The target is a bacterial DUF433 domain-containing protein, possibly a single domain of it, and the binder is a helical minibinder of 94 residues.

Target sequence: MTLNWDNCPAVSRSSDVMSGAVVFAGTRVPVSALFENIEGGATIDDFLSWFEGVTKEQVNEVLEFATSSLAPA

Starting binder: MDEELKELLEELLKMAEKLDDGYSEQARGMLNEWLSENEIPSKKQIKNFIRVLRKAIKYEVEDLKKGKGKSAEEVKEVVKTHEKAIKILEKKYQ

Backbone model:
Amino acid sequence: MTLNWDNCPAVSRSSDVMSGAVVFAGTRVPVSALFENIEGGATIDDFLSWFEGVTKEQVNEVLEFATSSLAPA
Amino acid sequence: MDEELKELLEELLKMAEKLDDGYSEQARGMLNEWLSENEIPSKKQIKNFIRVLRKAIKYEVEDLKKGKGKSAEEVKEVVKTHEKAIKILEKKYQ
Repeated sequence: MTLNWDNCPAVSRSSDVMSGAVVFAGTRVPVSALFENIEGGATIDDFLSWFEGVTKEQVNEVLEFATSSLAPA
Repeated sequence: MDEELKELLEELLKMAEKLDDGYSEQARGMLNEWLSENEIPSKKQIKNFIRVLRKAIKYEVEDLKKGKGKSAEEVKEVVKTHEKAIKILEKKYQ
């Protein structure tokens, strides 16, 4: 089972950006970095403070996208 | 923070300022926070930071293999600087 991040408006993917990784739209910040940082003990506020181009709204959209993808069909 | 750590973090910041990948952007954010507030990072924060440095190394090495971006000499300097820092940080914060 794989997520189709093309359906998430907060993100983008291009072969010219971070080797085609899914990034927060308008940035070079991998969406995976959000999850990796949470695993590493950082808060969402920490994350936003390091990446001024990433908005709280974008983080919320990513989280909502991920949780909705796990919902029963 | 002690002078040895401060000098290491300043060296890393100078290197990260030359880099445009998202992992290096995170490194700059973390370094600026610690240096501007004279904050001593915790062991957990350092472990997370080392992960970020390793991700930046991996990105630059992979980007070099694609023939885009930096020269081999530039990537070698990034790797050298980051690995030196990782070794010092691992030794200091085990």

The target's site combines helical residues, including Ser32, Ala33, Glu36, Asn37, Gly40 and Trp50, with loop residues such as Met18, Ser19, Arg28, Pro30 and Phe51. All structures and outcomes here are computed, and none has been checked by experiment. Each candidate is built from and compared with the parent sequence, the best design up to that point.

## Candidate 1

What does the charge reversal K58E do?

Predicted binding stays about the same. Neither lysine nor glutamate at this spot in the binder's third helix keeps in touch with the target, which probably explains the tolerance. The substitution is not kept.

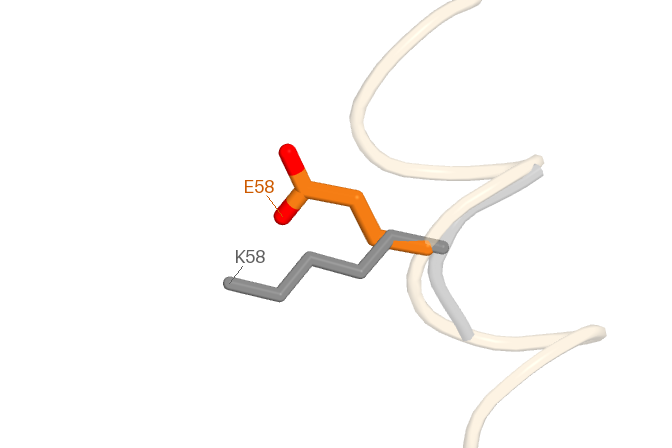
K58E, with no target residue near enough to draw; close-ups show old side chains in gray, new ones in orange and target residues in blue. Dashes in these pictures mark polar contacts in a single prediction; the discussion ignores those that don't recur across predictions.

## Candidate 2

How does K44I/N48Q compare with the parent sequence?

It is predicted to bind much more weakly. The binder's Ile44 only grazes the target, as lysine did, and Gln48 preserves asparagine's hydrogen bond to the target's Asn37. Nearby, however, the binder's Arg51 loses its salt bridge to the target's Glu36 and its hydrogen bond to Asn37. The binder's Tyr59 also releases the target's Arg28, while its Asp20 and Tyr23 gain contacts. The longer glutamine may disturb the polar network, but neither substitution is isolated, and both are dropped.

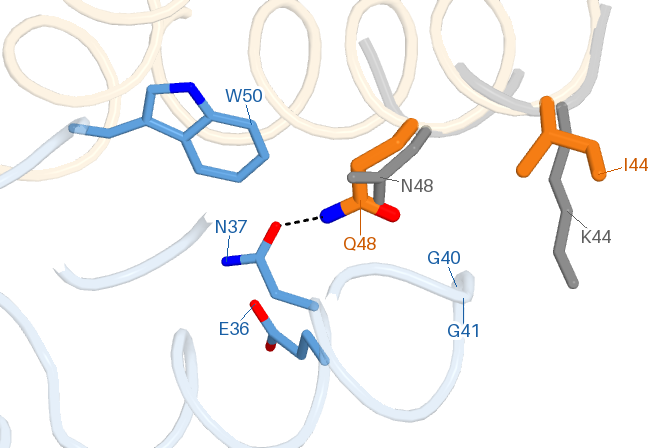
K44I/N48Q beside the target's Glu36, Asn37, Gly40, Gly41 and Trp50.

## Candidate 3

What happens with K44V?

The prediction shows no real change in binding. Like lysine, valine in the binder's third helix just brushes the target's Gly40 and Gly41, so the positive charge seems to add little. The parent sequence stands.

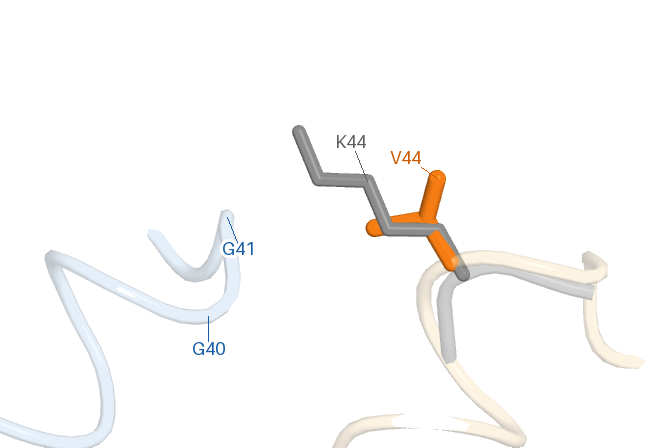
K44V near the target's Gly40 and Gly41.

## Candidate 4

What is the effect of E25M/K55Y?

This candidate is predicted to bind far more weakly, and no reliable bound arrangement emerges. In the parent sequence, Glu25 of the second helix rests against the target's Phe51, and Lys55 of the third forms a salt bridge with the target's Glu36. Tyrosine cannot supply that charge, a plausible cost, though methionine may contribute too. Both are discarded.

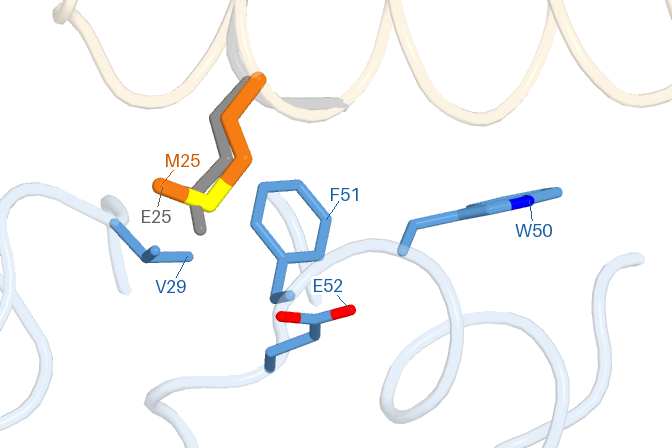
E25M with the target's Val29, Trp50, Phe51 and Glu52.

## Candidate 5

How does the binder fare with K55P?

It is predicted to bind much more weakly, with its placement on the target uncertain. Proline removes the charge that pairs with the target's Glu36 and also tends to break helices, so the loss could come from either effect. Lys55 stays.

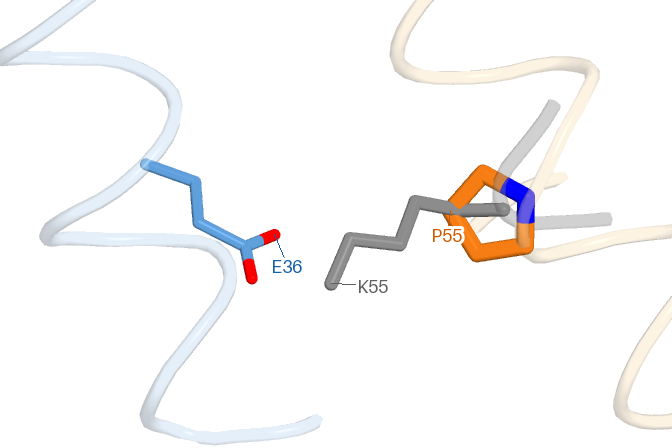
K55P opposite the target's Glu36.

## Candidate 6

What follows from E25Y/M30W?

The pair is predicted to bind far more weakly and yields no trustworthy complex. In the parent sequence, Glu25 and Met30 lie against the target's Phe51 and Trp50, respectively. Large, rigid rings may not fit where these flexible chains do, although the result cannot be pinned on either substitution. Neither is retained.

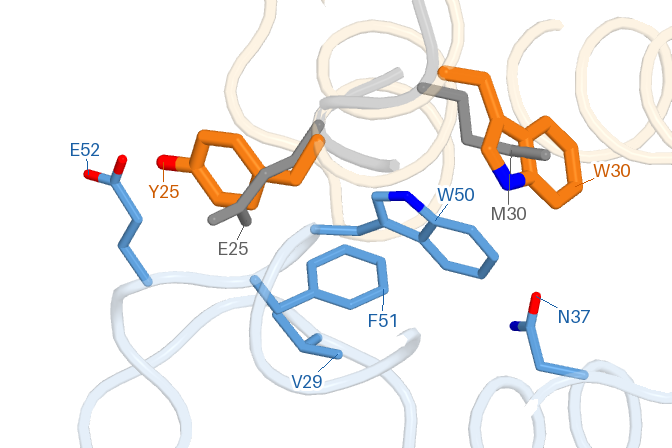
E25Y/M30W with the target's Val29, Asn37, Trp50, Phe51 and Glu52.

## Candidate 7

What does Q26N do in the second helix?

The binder is predicted to bind more tightly. Asparagine, one carbon shorter than glutamine, keeps the hydrogen bond to the target's Asn37 and the contact with Phe51, while giving up Trp50. The binder's Tyr23 now meets the target's Ala33 and hydrogen-bonds to Ser32 and Glu36, although the binder's Tyr59 loses its bond to the target's Arg28. The shorter amide may let the helix settle more snugly. Q26N joins the parent sequence.

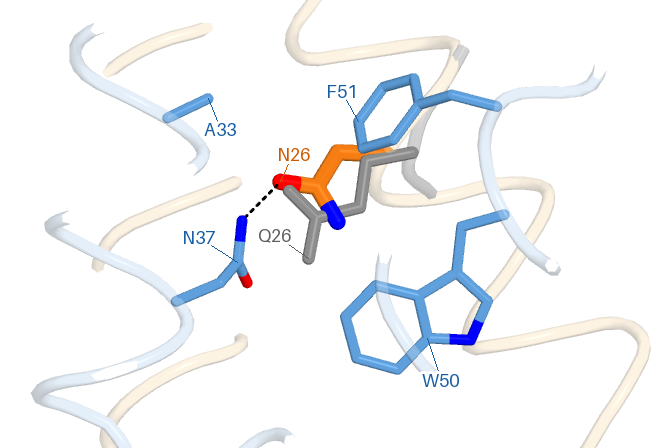
Q26N among the target's Ala33, Asn37, Trp50 and Phe51.

## Candidate 8

How does E33G/K66I turn out?

It is predicted to bind much more weakly, and its docking is unresolved. In the parent sequence, Glu33 hydrogen-bonds to the target's Trp50 despite sitting near the similarly charged Asp46, while Lys66 only skims the target's Ser15 and Ser19. Glycine would relieve the repulsion but forfeit the bond and loosen the second helix. That may be the cause, though isoleucine cannot be excluded. Both are dropped.

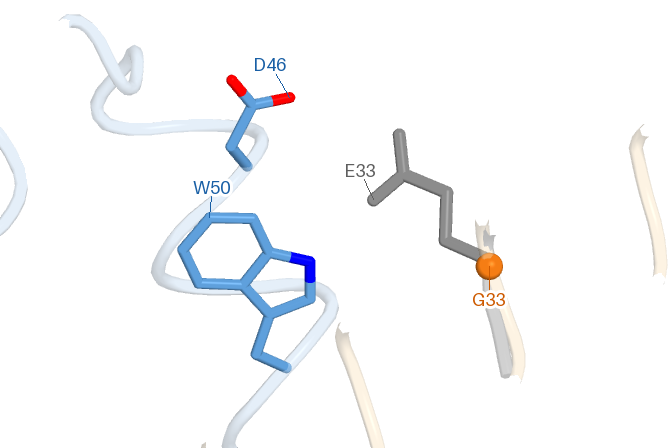
E33G, laid onto the parent sequence's pose, near the target's Asp46 and Trp50.

## Candidate 9

What about Y23F/M30F, both in the second helix?

The binder is predicted to bind far more weakly, with no dependable bound position. Its Tyr23 had nestled against the target's Met18, Pro30 and Ala33 and hydrogen-bonded to Ser32 and Glu36. Phenylalanine keeps the ring but lacks the hydroxyl for such bonds. At binder position 30, it may also fit the target's Trp50 less well than methionine. The two effects cannot be separated, and the parent sequence remains.

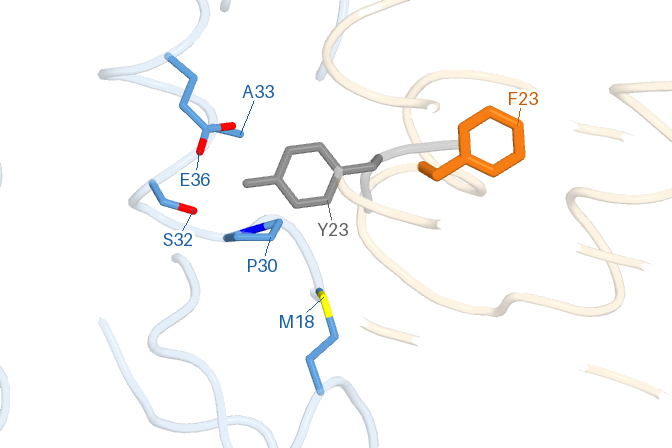
Y23F with the target's Met18, Pro30, Ser32, Ala33 and Glu36.

## Candidate 10

What comes of M30I/Y59M?

This pair is predicted to bind much more weakly and gives no convincing complex. Branched isoleucine replaces the methionine touching the target's Trp50, and methionine replaces the third-helix ring lying against the target's Met18 and Ser19. Both new side chains are hydrophobic, so shape may matter as well as oiliness at one or both positions. Neither goes forward.

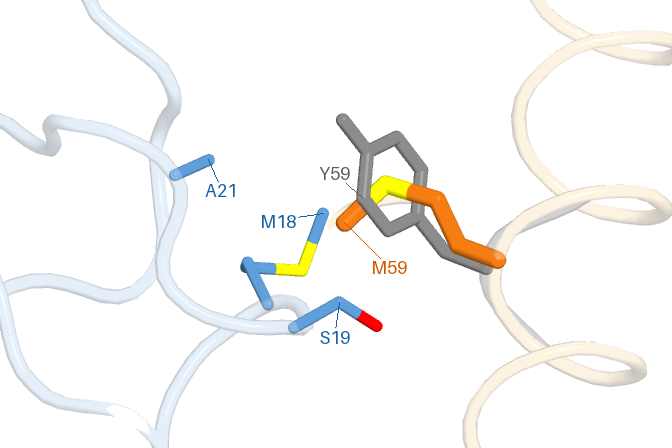
Y59M, laid onto the parent sequence's pose, beside the target's Met18, Ser19 and Ala21.

## Candidate 11

What does G22A do at the start of the second helix?

The candidate is predicted to bind more weakly. The binder's Gly22 makes a backbone-to-backbone hydrogen bond with the target's Arg28, whereas alanine touches the target's Met18 and Pro30 instead. The binder's Asp20 loses its backbone bond to Arg28, and its Tyr23 loses the target's Pro30 and Ser32, although its Tyr59 regains Arg28. Even a methyl group seems enough to prop the chains apart here. Glycine stays.

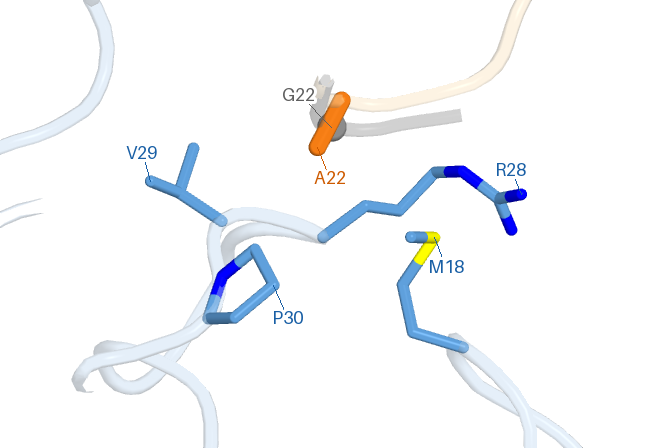
G22A against the target's Met18, Arg28, Val29 and Pro30.

## Candidate 12

How does K44V/E90K perform?

It is predicted to bind more tightly. The binder's Lys44 had rested on the target's Gly40 and Gly41, and valine merely grazes Gly40. Position 90, in the binder's fourth helix, makes no lasting contact before or after, so the contacts do not explain the gain. K44V alone made little difference on the earlier parent sequence, but that does not establish E90K as the cause. Both are carried forward.

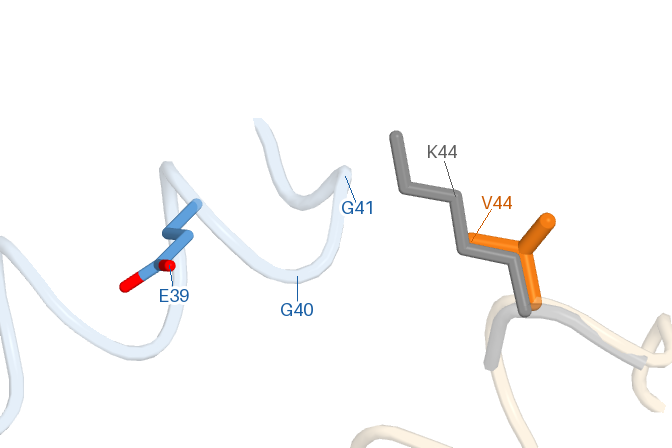
K44V beside the target's Glu39, Gly40 and Gly41.

## Candidate 13

What is the effect of D2G?

Binding is predicted to be essentially unchanged. This loop residue at the binder's amino terminus stays clear of the target in either form, so its side chain appears dispensable. The substitution is not adopted.

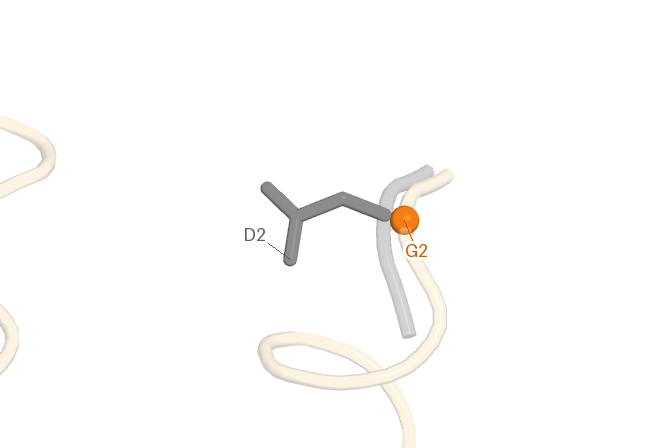
D2G, with no target residue close enough to draw.

## Candidate 14

What happens with K14E/T81N?

The predicted binding matches that of the parent sequence fairly closely. These positions, in the binder's first and fourth helices, do not engage the target with either old or new side chains. The parent sequence is retained.

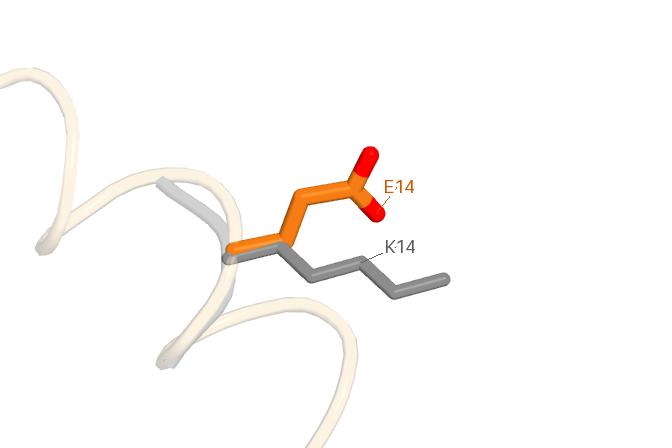
K14E, with no target residue in drawing range.

## Candidate 15

And K58E/T81N?

This combination is predicted to bind more weakly. Neither position holds onto the target, yet the binder's Tyr23 loses the target's Ser32, Ala33 and Glu36, while its Tyr59 regains a hydrogen bond to the target's Arg28. Both substitutions appeared in earlier candidates with little effect. The shift at Tyr23 may account for the loss, but the contacts do not show how it arises. The pair is set aside.

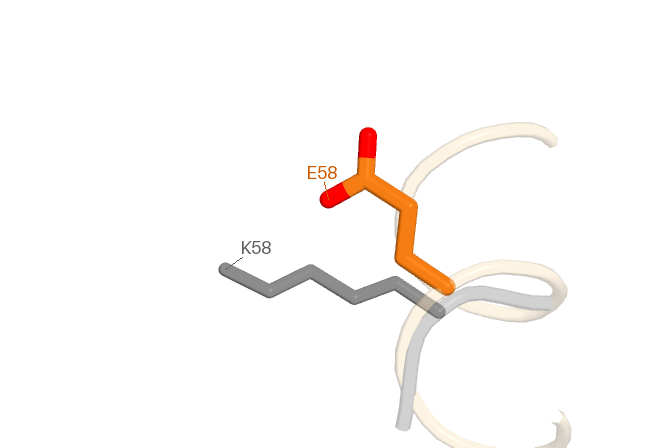
K58E, with no target residue nearby to draw.

## Candidate 16

What does R51E do in the third helix?

It is predicted to make the binder bind more weakly. Arginine lies along the target's Glu36, forms a salt bridge with it and hydrogen-bonds to the target's Asn37. Glutamate keeps none of this and is probably repelled by Glu36. Added packing between the binder's Tyr23 and that target residue does not make up the loss, so Arg51 stays.

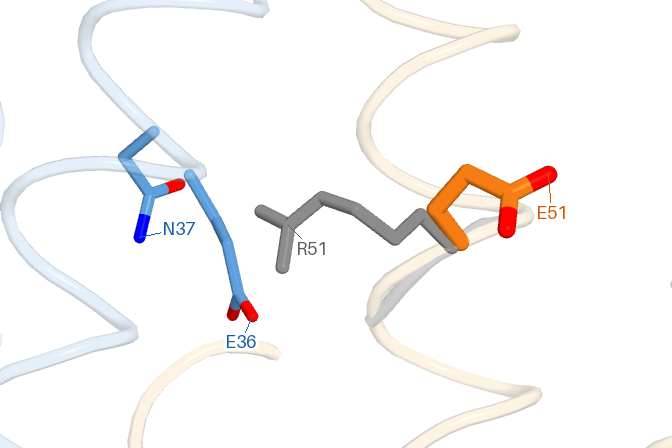
R51E facing the target's Glu36 and Asn37.

## Candidate 17

How does K76E compare?

The candidate is predicted to bind about as well as the parent sequence. This fourth-helix position has no persistent target contact. The salt bridge from the binder's Lys68 to the target's Asp16 disappears, which suggests that it contributes little. The substitution is not kept.

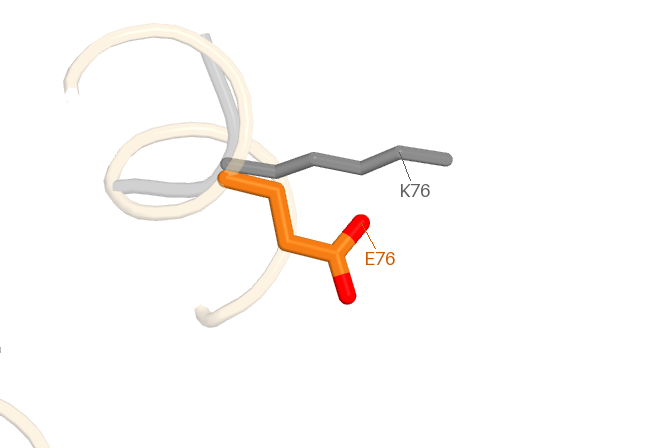
K76E, with no target residue close enough to show.

## Candidate 18

What results from E25D?

The binder is predicted to bind more weakly. Aspartate keeps both the charge and the contact with the target's Phe51, so the contacts offer no clear explanation. Its shorter chain may cover the ring less well, or support the second helix less well than glutamate. Glu25 is retained.

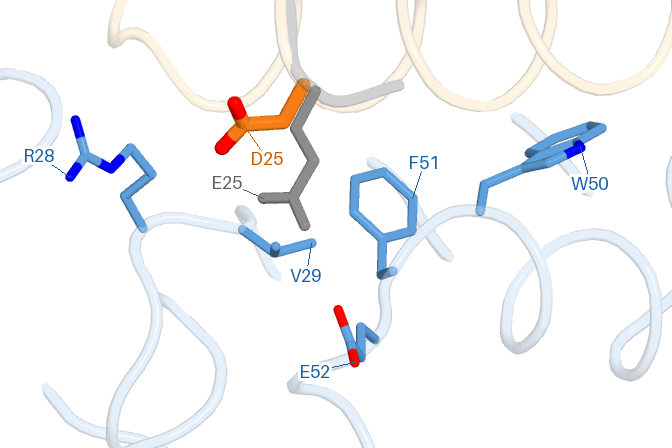
E25D with the target's Arg28, Val29, Trp50, Phe51 and Glu52.

## The resulting design

The best design is candidate 12, carrying Q26N/K44V/E90K. It is predicted to bind far more tightly than the starting binder, and its interface is modelled with confidence.

Final binder: MDEELKELLEELLKMAEKLDDGYSENARGMLNEWLSENEIPSKVQIKNFIRVLRKAIKYEVEDLKKGKGKSAEEVKEVVKTHEKAIKILKKKYQ

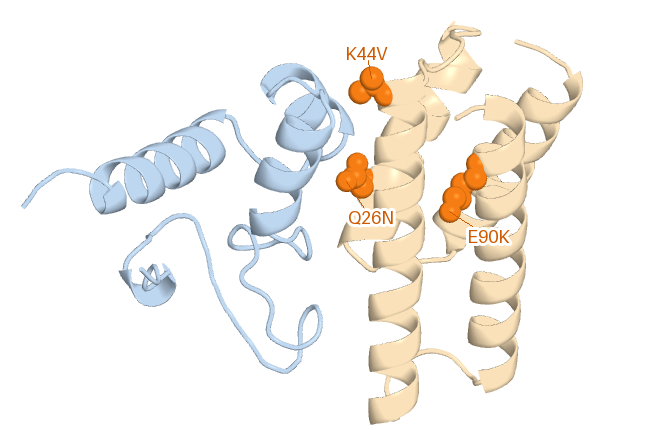
The final complex, with the target in pale blue, the binder in pale orange and side chains that differ from the start as orange spheres.

The predictions favor a binder whose second and third helices carry the interface. Single substitutions support glycine at binder position 22, where the backbone meets the target's Arg28, and glutamate over aspartate at 25, against the target's Phe51. They also favor the short amide of asparagine at 26, bonded to the target's Asn37, and arginine at 51, reaching the target's Glu36 and Asn37.

With less certainty, the predictions favor keeping the binder's Tyr23, with its ring on the target's Met18, Pro30 and Ala33 and its hydroxyl free to bond. The same goes for the binder's flexible Met30 and hydrogen-bonding Glu33 at the target's Trp50, its Asn48 at the target's Asn37, its positive Lys55 at the target's Glu36, and its aromatic Tyr59 at the target's Met18 and Ser19.

They disfavor a side chain at binder position 22, an acid at 51, proline at 55 and paired bulky aromatics at 25 and 30. Positions outside the interface are often tolerant, but combined changes there can still shift predicted binding.